# Exploring a minibinder for bleomycin resistance protein

Our target is a bleomycin resistance protein from Chloroflexota.

Target sequence: MLIEQGRQAALTSIAPRFTVGDLEQALTFYEQLGFVATYQDEGFAIIERDGIDLHLNPSEELPKRHSVCWIGVTNIEALYQEYLPTNAISSPLVAQSWGLKEFSIRDPFRNLILFAESISEEEASAEEGA

Starting binder sequence: GEEEERRRRRRRRRYRRAALRLLRTAESGGMDPDVARAKLAEILRAVRRRGDPGSEALIRFIRSVIREVAQ

Here is the predicted structure of the unmutated complex.
Amino acid sequence: MLIEQGRQAALTSIAPRFTVGDLEQALTFYEQLGFVATYQDEGFAIIERDGIDLHLNPSEELPKRHSVCWIGVTNIEALYQEYLPTNAISSPLVAQSWGLKEFSIRDPFRNLILFAESISEEEASAEEGA
Amino acid sequence: GEEEERRRRRRRRRYRRAALRLLRTAESGGMDPDVARAKLAEILRAVRRRGDPGSEALIRFIRSVIREVAQ
Repeated sequence: MLIEQGRQAALTSIAPRFTVGDLEQALTFYEQLGFVATYQDEGFAIIERDGIDLHLNPSEELPKRHSVCWIGVTNIEALYQEYLPTNAISSPLVAQSWGLKEFSIRDPFRNLILFAESISEEEASAEEGA
Repeated sequence: GEEEERRRRRRRRRYRRAALRLLRTAESGGMDPDVARAKLAEILRAVRRRGDPGSEALIRFIRSVIREVAQ
């Protein structure tokens, strides 16, 4: 191969790391949300859903500030309905005037995930006026 | 044209109001400050992705609100 034309460097993945106070408790919590462990030992786990990886790092001492991450989704209404019975939801599903519909979950160690899906400018404007 | 500029001004006002609402909610204890900052970051990202002319003041304003929520 002499030269690859048109190829650009690109980022392909990310894996936020959450500190948890108990690894088994965290695994049980995230399994209810559809994550599955793809690696686990006594000091670390990797969980995955839909190609999104999270790392779980157990510690007896939790950070003073909890972690927050943001995940873009498709069909956020269906995801919200899936999560309602899990008691994980921290903020309900709301269409925001800045173009996102979003809700959040919080794990037992105060780590937060915001799930969001884009909505049209027309829908965002209507929420402001309603 | 003038219609586009009016639409951009309305959008900037809407984003400014949203940022202020998040600040007020966080200050009253109705929202975790980390959640408020994450939502403010969403607004900032929306402003930057659109790239509307005349958004510099709005960007500075949202950044100042983010700093105020941290206190």

All structures and outcomes here are computed predictions that only experiments could confirm.

## Y15E, D32P, D34V, I43T

We begin with Y15E, D32P, D34V and I43T, and the variant ranks far below the starting design, which remains our baseline. Originally, binder Y15 and I43 rest against target W98, while the two aspartates meet target H66 and binder D32 pairs with target R106. The variant has no reliable docked arrangement, perhaps because both patches are disturbed at once.

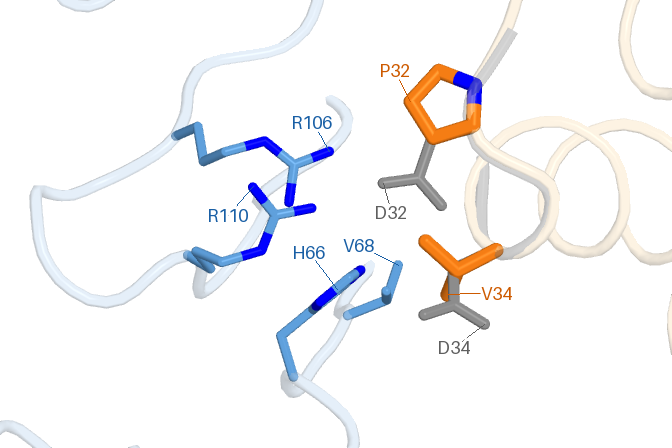
D32P and D34V, overlaid on the earlier pose near target H66 and R106, with old side chains gray, new ones orange and target residues blue. In every panel, a dashed line is a polar contact in that particular model; the description keeps to bonds found in a majority of the models.

## R17H, D32W, V35D, K39I

With R17H, D32W, V35D and K39I, the modelled interaction gets much weaker. The binder gives up the side chains that form salt bridges to target E128, R106 and E102, and a charge replaces the valine touching target L112. Any of these could hurt, but the new complex is too uncertain to tell us.

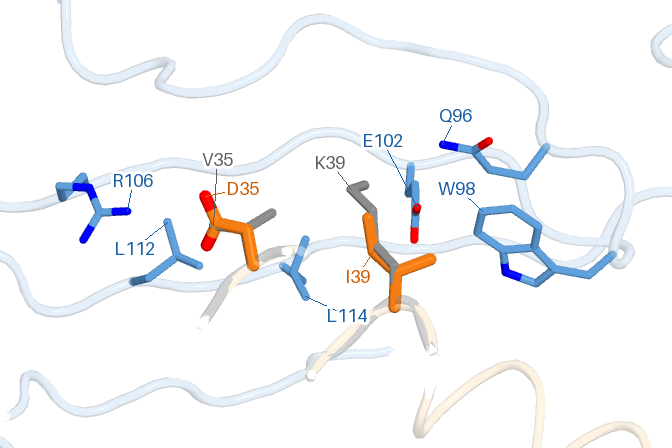
K39I and V35D, overlaid on the earlier pose near target W98, E102 and L112.

## A38V, K39Q, R45Q, E68R

The combination A38V, K39Q, R45Q and E68R outperforms the baseline in silico. On binder helix 2, V38 fits against target L114, which alanine only grazes. Binder Q39 stays against target W98 and trades a salt bridge to target E102 for a hydrogen bond and packing. Binder Q45 and R68 make no lasting contact, so a snugger fit is a plausible explanation. We carry all four forward.

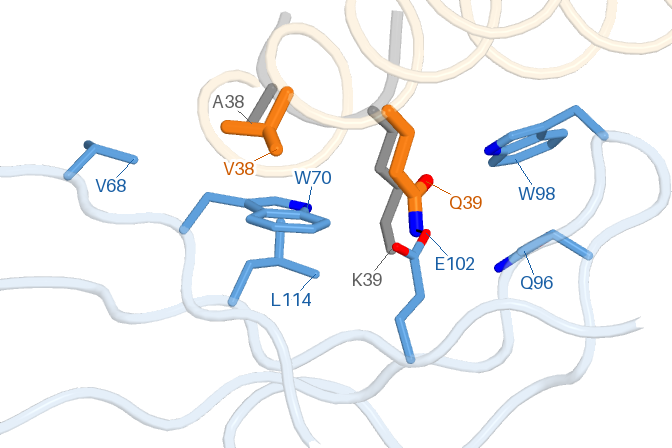
K39Q and A38V beside target W98, E102 and L114.

## R11K, R14Y, V35W, E42W

Next come R11K, R14Y, V35W and E42W, predicted to be severely damaging. In the baseline, both arginines pair with target E121, and binder E42 hydrogen-bonds to target W70 and W98. Bulky aromatics probably cannot reproduce that polar network, though we have no dependable pose to inspect.

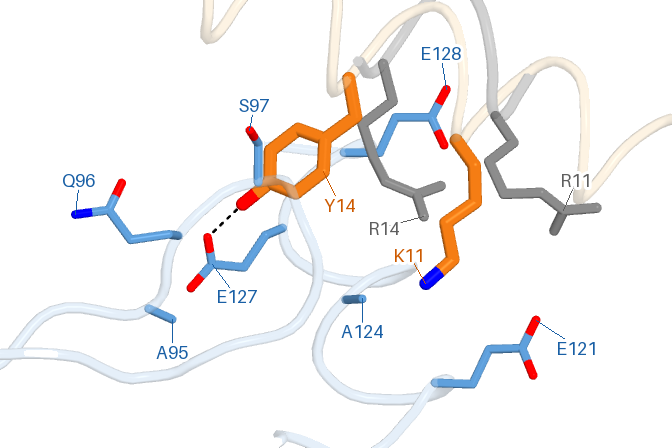
R14Y and R11K near target S97, E121 and E128.

## G1S, L22I, G54K

G1S, L22I and G54K together rank higher and join the baseline. On binder helix 1, I22 touches target W98 as leucine does, while the two loop positions have no stable contact. Elsewhere, binder D34 gains a salt bridge to target R106, and binder R50 gains one to target E121. A subtle repositioning may help, but we cannot credit any single mutation.

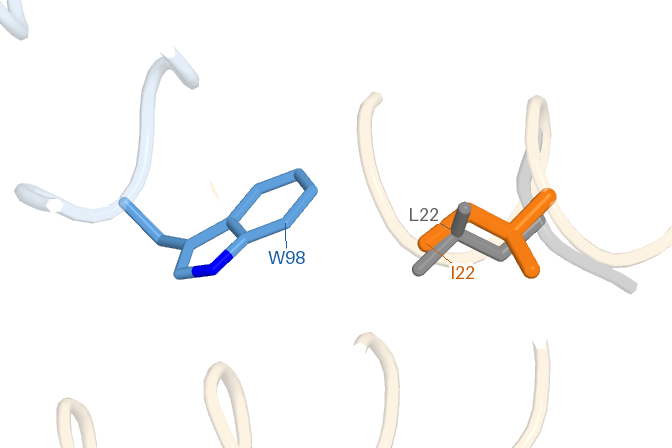
L22I beside target W98.

## R14T, R21N, D32Y, D34H

The variant carrying R14T, R21N, D32Y and D34H underperforms badly in silico. It lacks both aspartates that pair with target R106, along with the long arginine that reaches target E121 and the backbone of target S97. Losing these complementary charges may be why it finds no convincing placement.

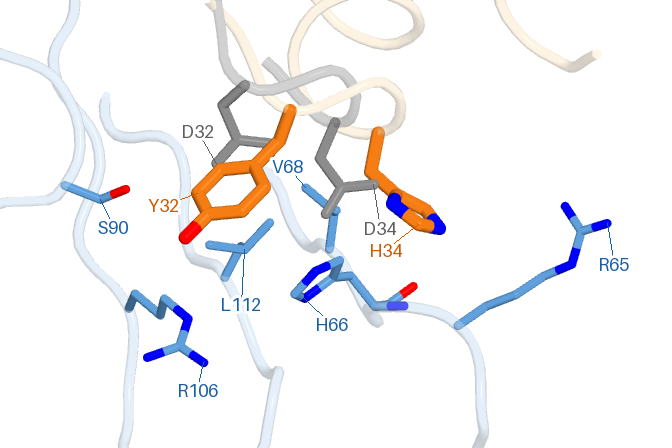
D34H and D32Y near target H66, V68 and R106.

## A41S, V47A, R49A, R50S

When we introduce A41S, V47A, R49A and R50S, the modelled interaction gets stronger, and this becomes the baseline. None of the new helix 2 side chains steadily touches the target, and the salt bridges from binder R50 and R11 to target E121 disappear. The contacts do not explain this gain.

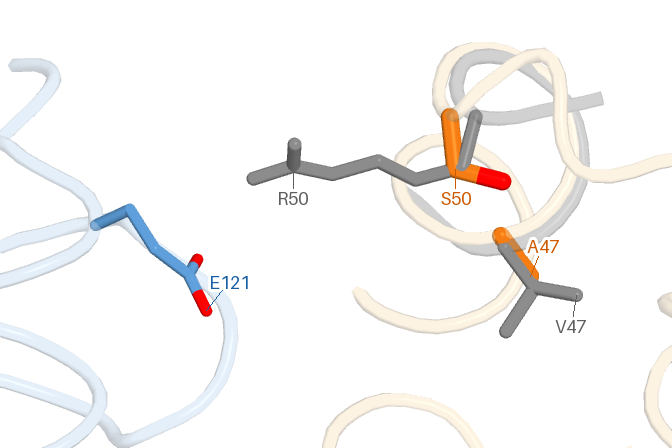
R50S and V47A with target E121.

## Y15A, A18T, D32H, A46L

Y15A, A18T, D32H and A46L send the design far lower in the ranking. Binder positions 15, 18 and 46 all border target W98, so their changes in size may spoil its fit. The acidic partner of target R106 at binder position 32 goes too, and no clear binding mode emerges.

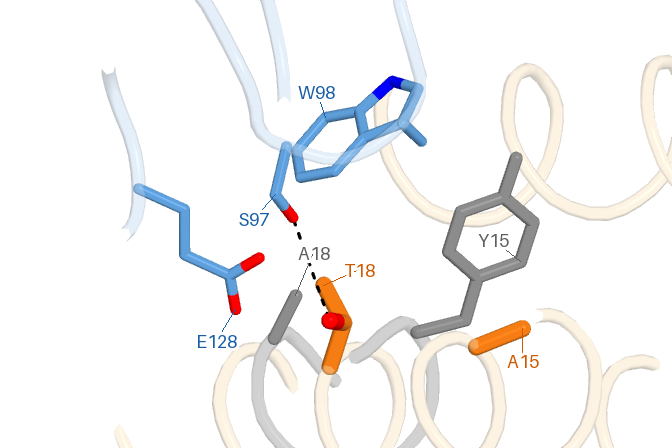
A18T and Y15A near target S97 and W98.

## R14K, D32E, V38W, Q39Y

Now take R14K, D32E, V38W and Q39Y, a set predicted to be highly damaging. The first two preserve charge but alter reach, while the others put large rings where smaller residues meet target L114 and W98. Crowding is a reasonable guess, although the variant's placement is unresolved.

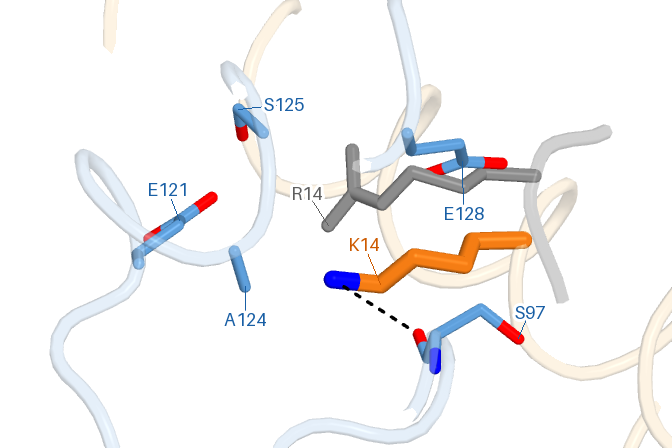
R14K near target S97, E121, S125 and E128.

## R10V, Y15F, R17V, R21E

On helix 1, R10V, Y15F, R17V and R21E underperform in silico. Binder F15 still lies against target W98, but V17 cannot keep arginine's salt bridge to target E128. Removing so much positive charge probably suits this acidic part of the target poorly.

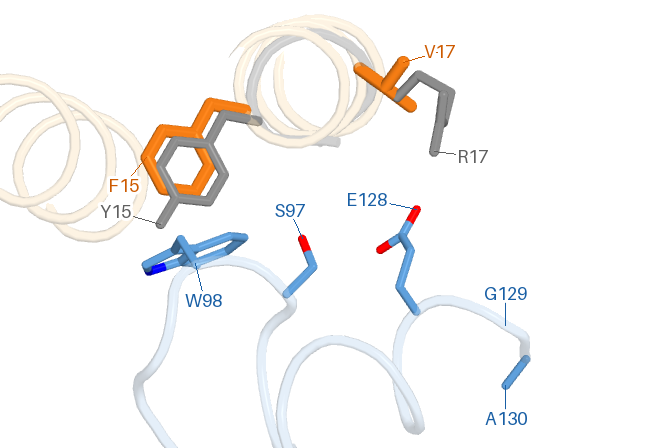
Y15F and R17V near target W98 and E128.

## A18Q, D32Y, A46F

A18Q, D32Y and A46F make the modelled interaction much weaker. Binder Q18 still touches target W98, and F46 adds packing against target W98, G99 and L100. However, binder Y32 merely leans on target R106, where aspartate forms a salt bridge. The added packing apparently cannot offset that loss, or itself strains the fit.

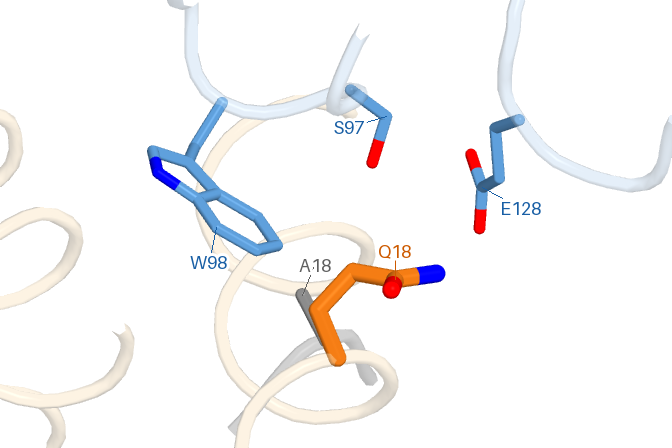
A18Q beside target S97, W98 and E128.

## R11A, D32F, I43K

With R11A, D32F and I43K, the design ranks far lower. Phenylalanine cannot pair with the charge of target R106, and lysine brings a charge where isoleucine covers target W98. Both are plausible costs, but the predicted complex is too doubtful to separate them.

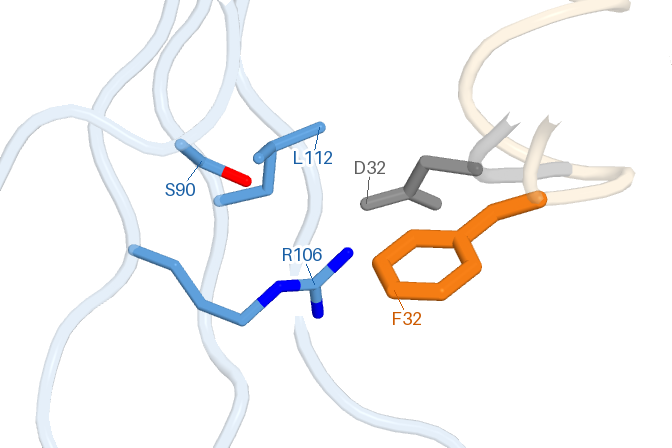
D32F, overlaid on the earlier pose near target S90, R106 and L112.

## R13K, Y15L, Q39M, R48E

The prediction for R13K, Y15L, Q39M and R48E is that they are damaging. Binder L15 and M39 keep touching target W98, but methionine loses the hydrogen bond to target E102. Binder D34 also loses its salt bridge to target R106, suggesting that hydrophobic contact cannot stand in for these polar links.

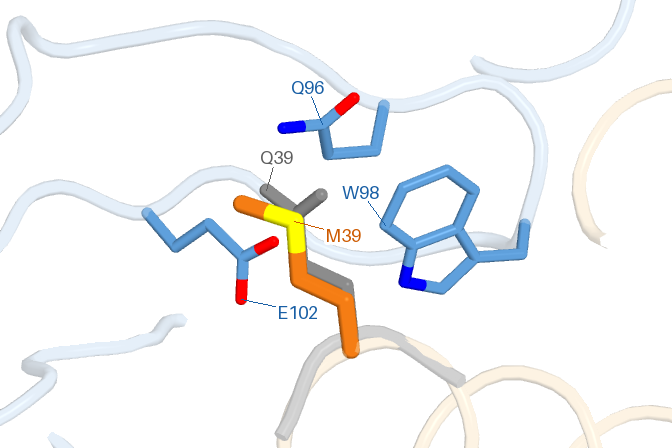
Q39M beside target Q96, W98 and E102.

## R10G, R11E, A46S

R10G, R11E and A46S underperform by a wide margin in silico. Binder S46 gains a hydrogen bond to the backbone of target W98, yet binder E11 now sits near the like charge of target E121. Repulsion may outweigh the new bond, and glycine may also loosen helix 1.

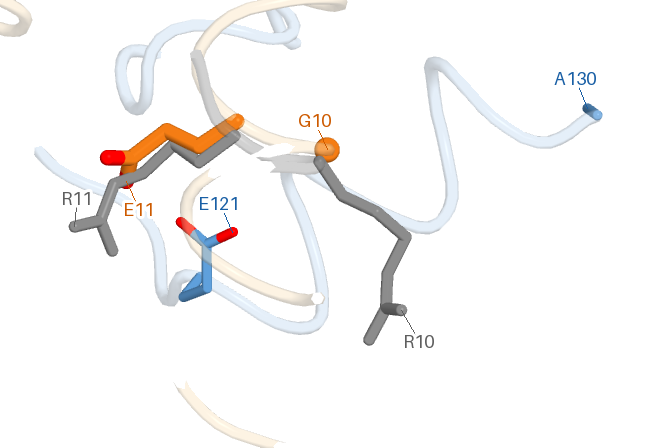
R11E and R10G with target E121 and A130.

## I22L, V38A, Q39K, R68E

I22L, V38A, Q39K and R68E restore starting residues, and the modelled interaction gets weaker. Binder K39 recovers its salt bridge to target E102, but binder A38 scarcely reaches target L114, and binder D34 loses its pairing with target R106. This supports keeping the earlier mutations as a group.

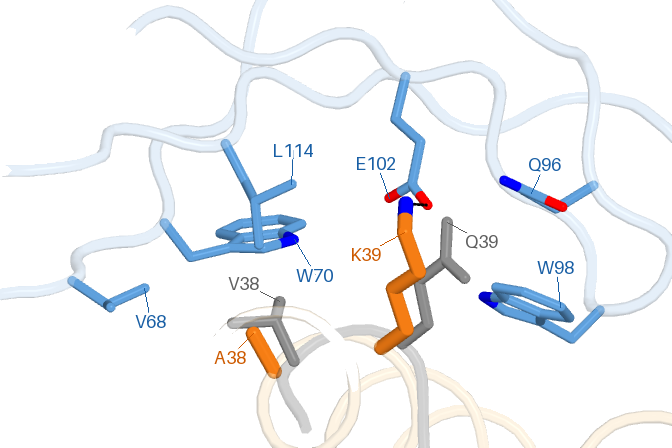
Q39K and V38A near target W98, E102 and L114.

## R11W, Y15F, D32S, Q39R

Combining R11W, Y15F, D32S and Q39R gives a much lower rank. Binder W11, F15 and R39 all contact target W98, and R39 pairs with target E102. Meanwhile, salt bridges vanish between binder position 32 and target R106, and between binder R14 and target E121. Those outer anchors may matter more than the additions.

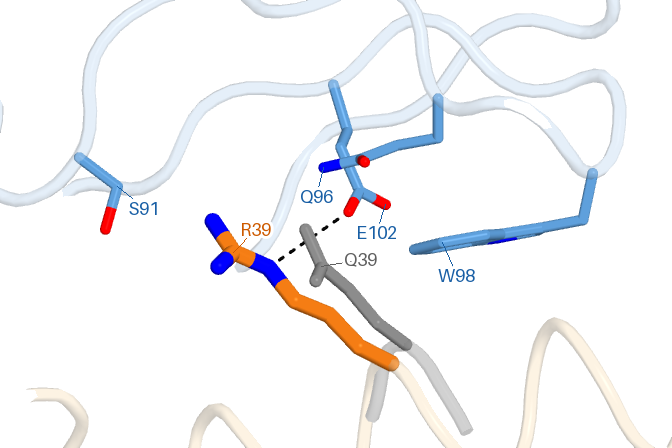
Q39R beside target Q96, W98 and E102.

## Y15S, A18W, I22L

Y15S, A18W and I22L are predicted to be very damaging. All three positions line the face of helix 1 that meets target W98. Serine removes a ring, while tryptophan may fill the space that alanine leaves for the target. The variant cannot be placed with confidence.

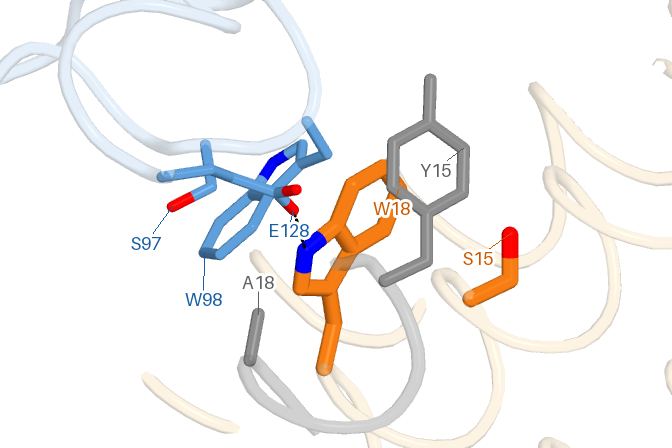
A18W and Y15S near target S97 and W98.

## R14M, R17K, Q39M

After R14M, R17K and Q39M, the modelled interaction is far weaker. Binder M14 retains only packing against target S97, K17 no longer holds target E128, and M39 drops the hydrogen bond to target E102. The arginines' reach and branched, charged tips seem hard to replace, though their effect is not isolated.

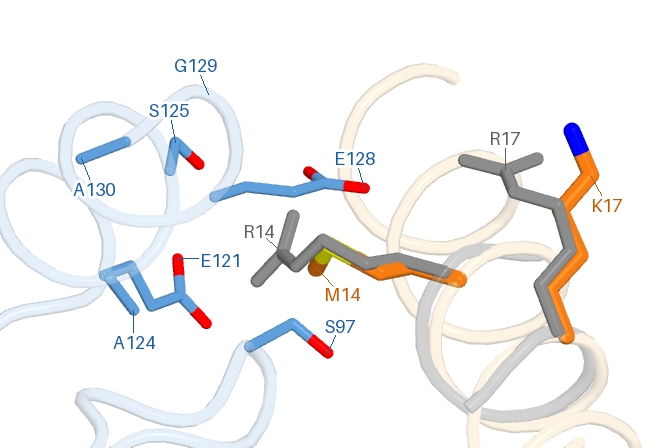
R14M and R17K near target S97, E121 and E128.

## Y15A, D34E, Q39I, E42K

The variant with Y15A, D34E, Q39I and E42K heavily underperforms in silico. Binder E42 sits near acidic target E102, so lysine might look attractive, but it cannot accept glutamate's hydrogen bonds from target W70 and W98. With three other interface positions changed and no trustworthy pose, that explanation stays tentative.

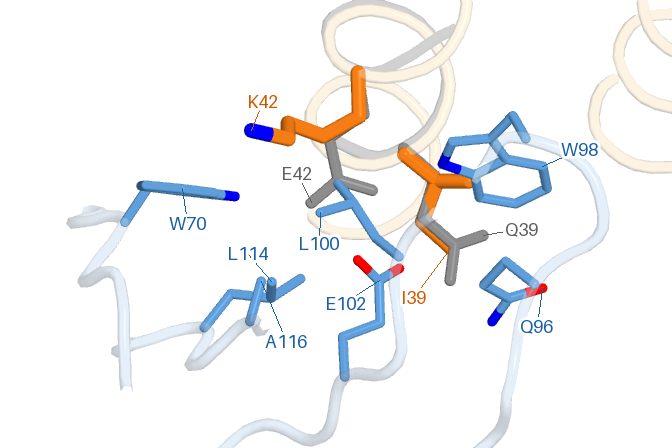
E42K and Q39I, overlaid on the earlier pose near target W70, W98 and E102.

## The resulting design and what the target wants

Our best design carries G1S, L22I, A38V, K39Q, A41S, R45Q, V47A, R49A, R50S, G54K and E68R. It ranks far above the start, with a confidently predicted interface.

Final binder sequence: SEEEERRRRRRRRRYRRAALRILRTAESGGMDPDVARVQLSEILQAARASGDPKSEALIRFIRSVIRRVAQ

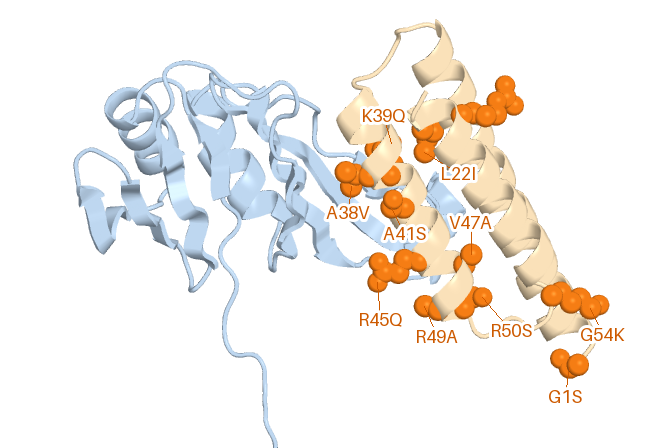
The final complex, with the target pale blue, the binder pale orange and side chains that differ from the start as orange spheres.

The predictions favor a binder that surrounds target W98 with two helices. One supplies aromatic Y15, small A18 and hydrophobic I22, and the other supplies Q39, E42 and hydrophobic I43. Polar tips complete the fit: binder Q39 hydrogen-bonds to target E102, and binder E42 to target W70 and W98. Nearby, a modest hydrophobic side chain, binder V38, meets target L114.

Around that center, the predictions favor complementary charges. Binder R14 and R17 pair with target E121 and E128, while binder D32 and D34 engage target R106, with D34 also bonding to target H66. Every variant replacing binder R14, D32, D34 or E42 ranks far lower, although always alongside other mutations.

The computed results argue against removing those anchors, enlarging binder A18, stripping the ring from binder Y15 or placing an acid beside target E121. Extra packing and new salt bridges appear to be a poor trade when they cost the binder its hold on target R106.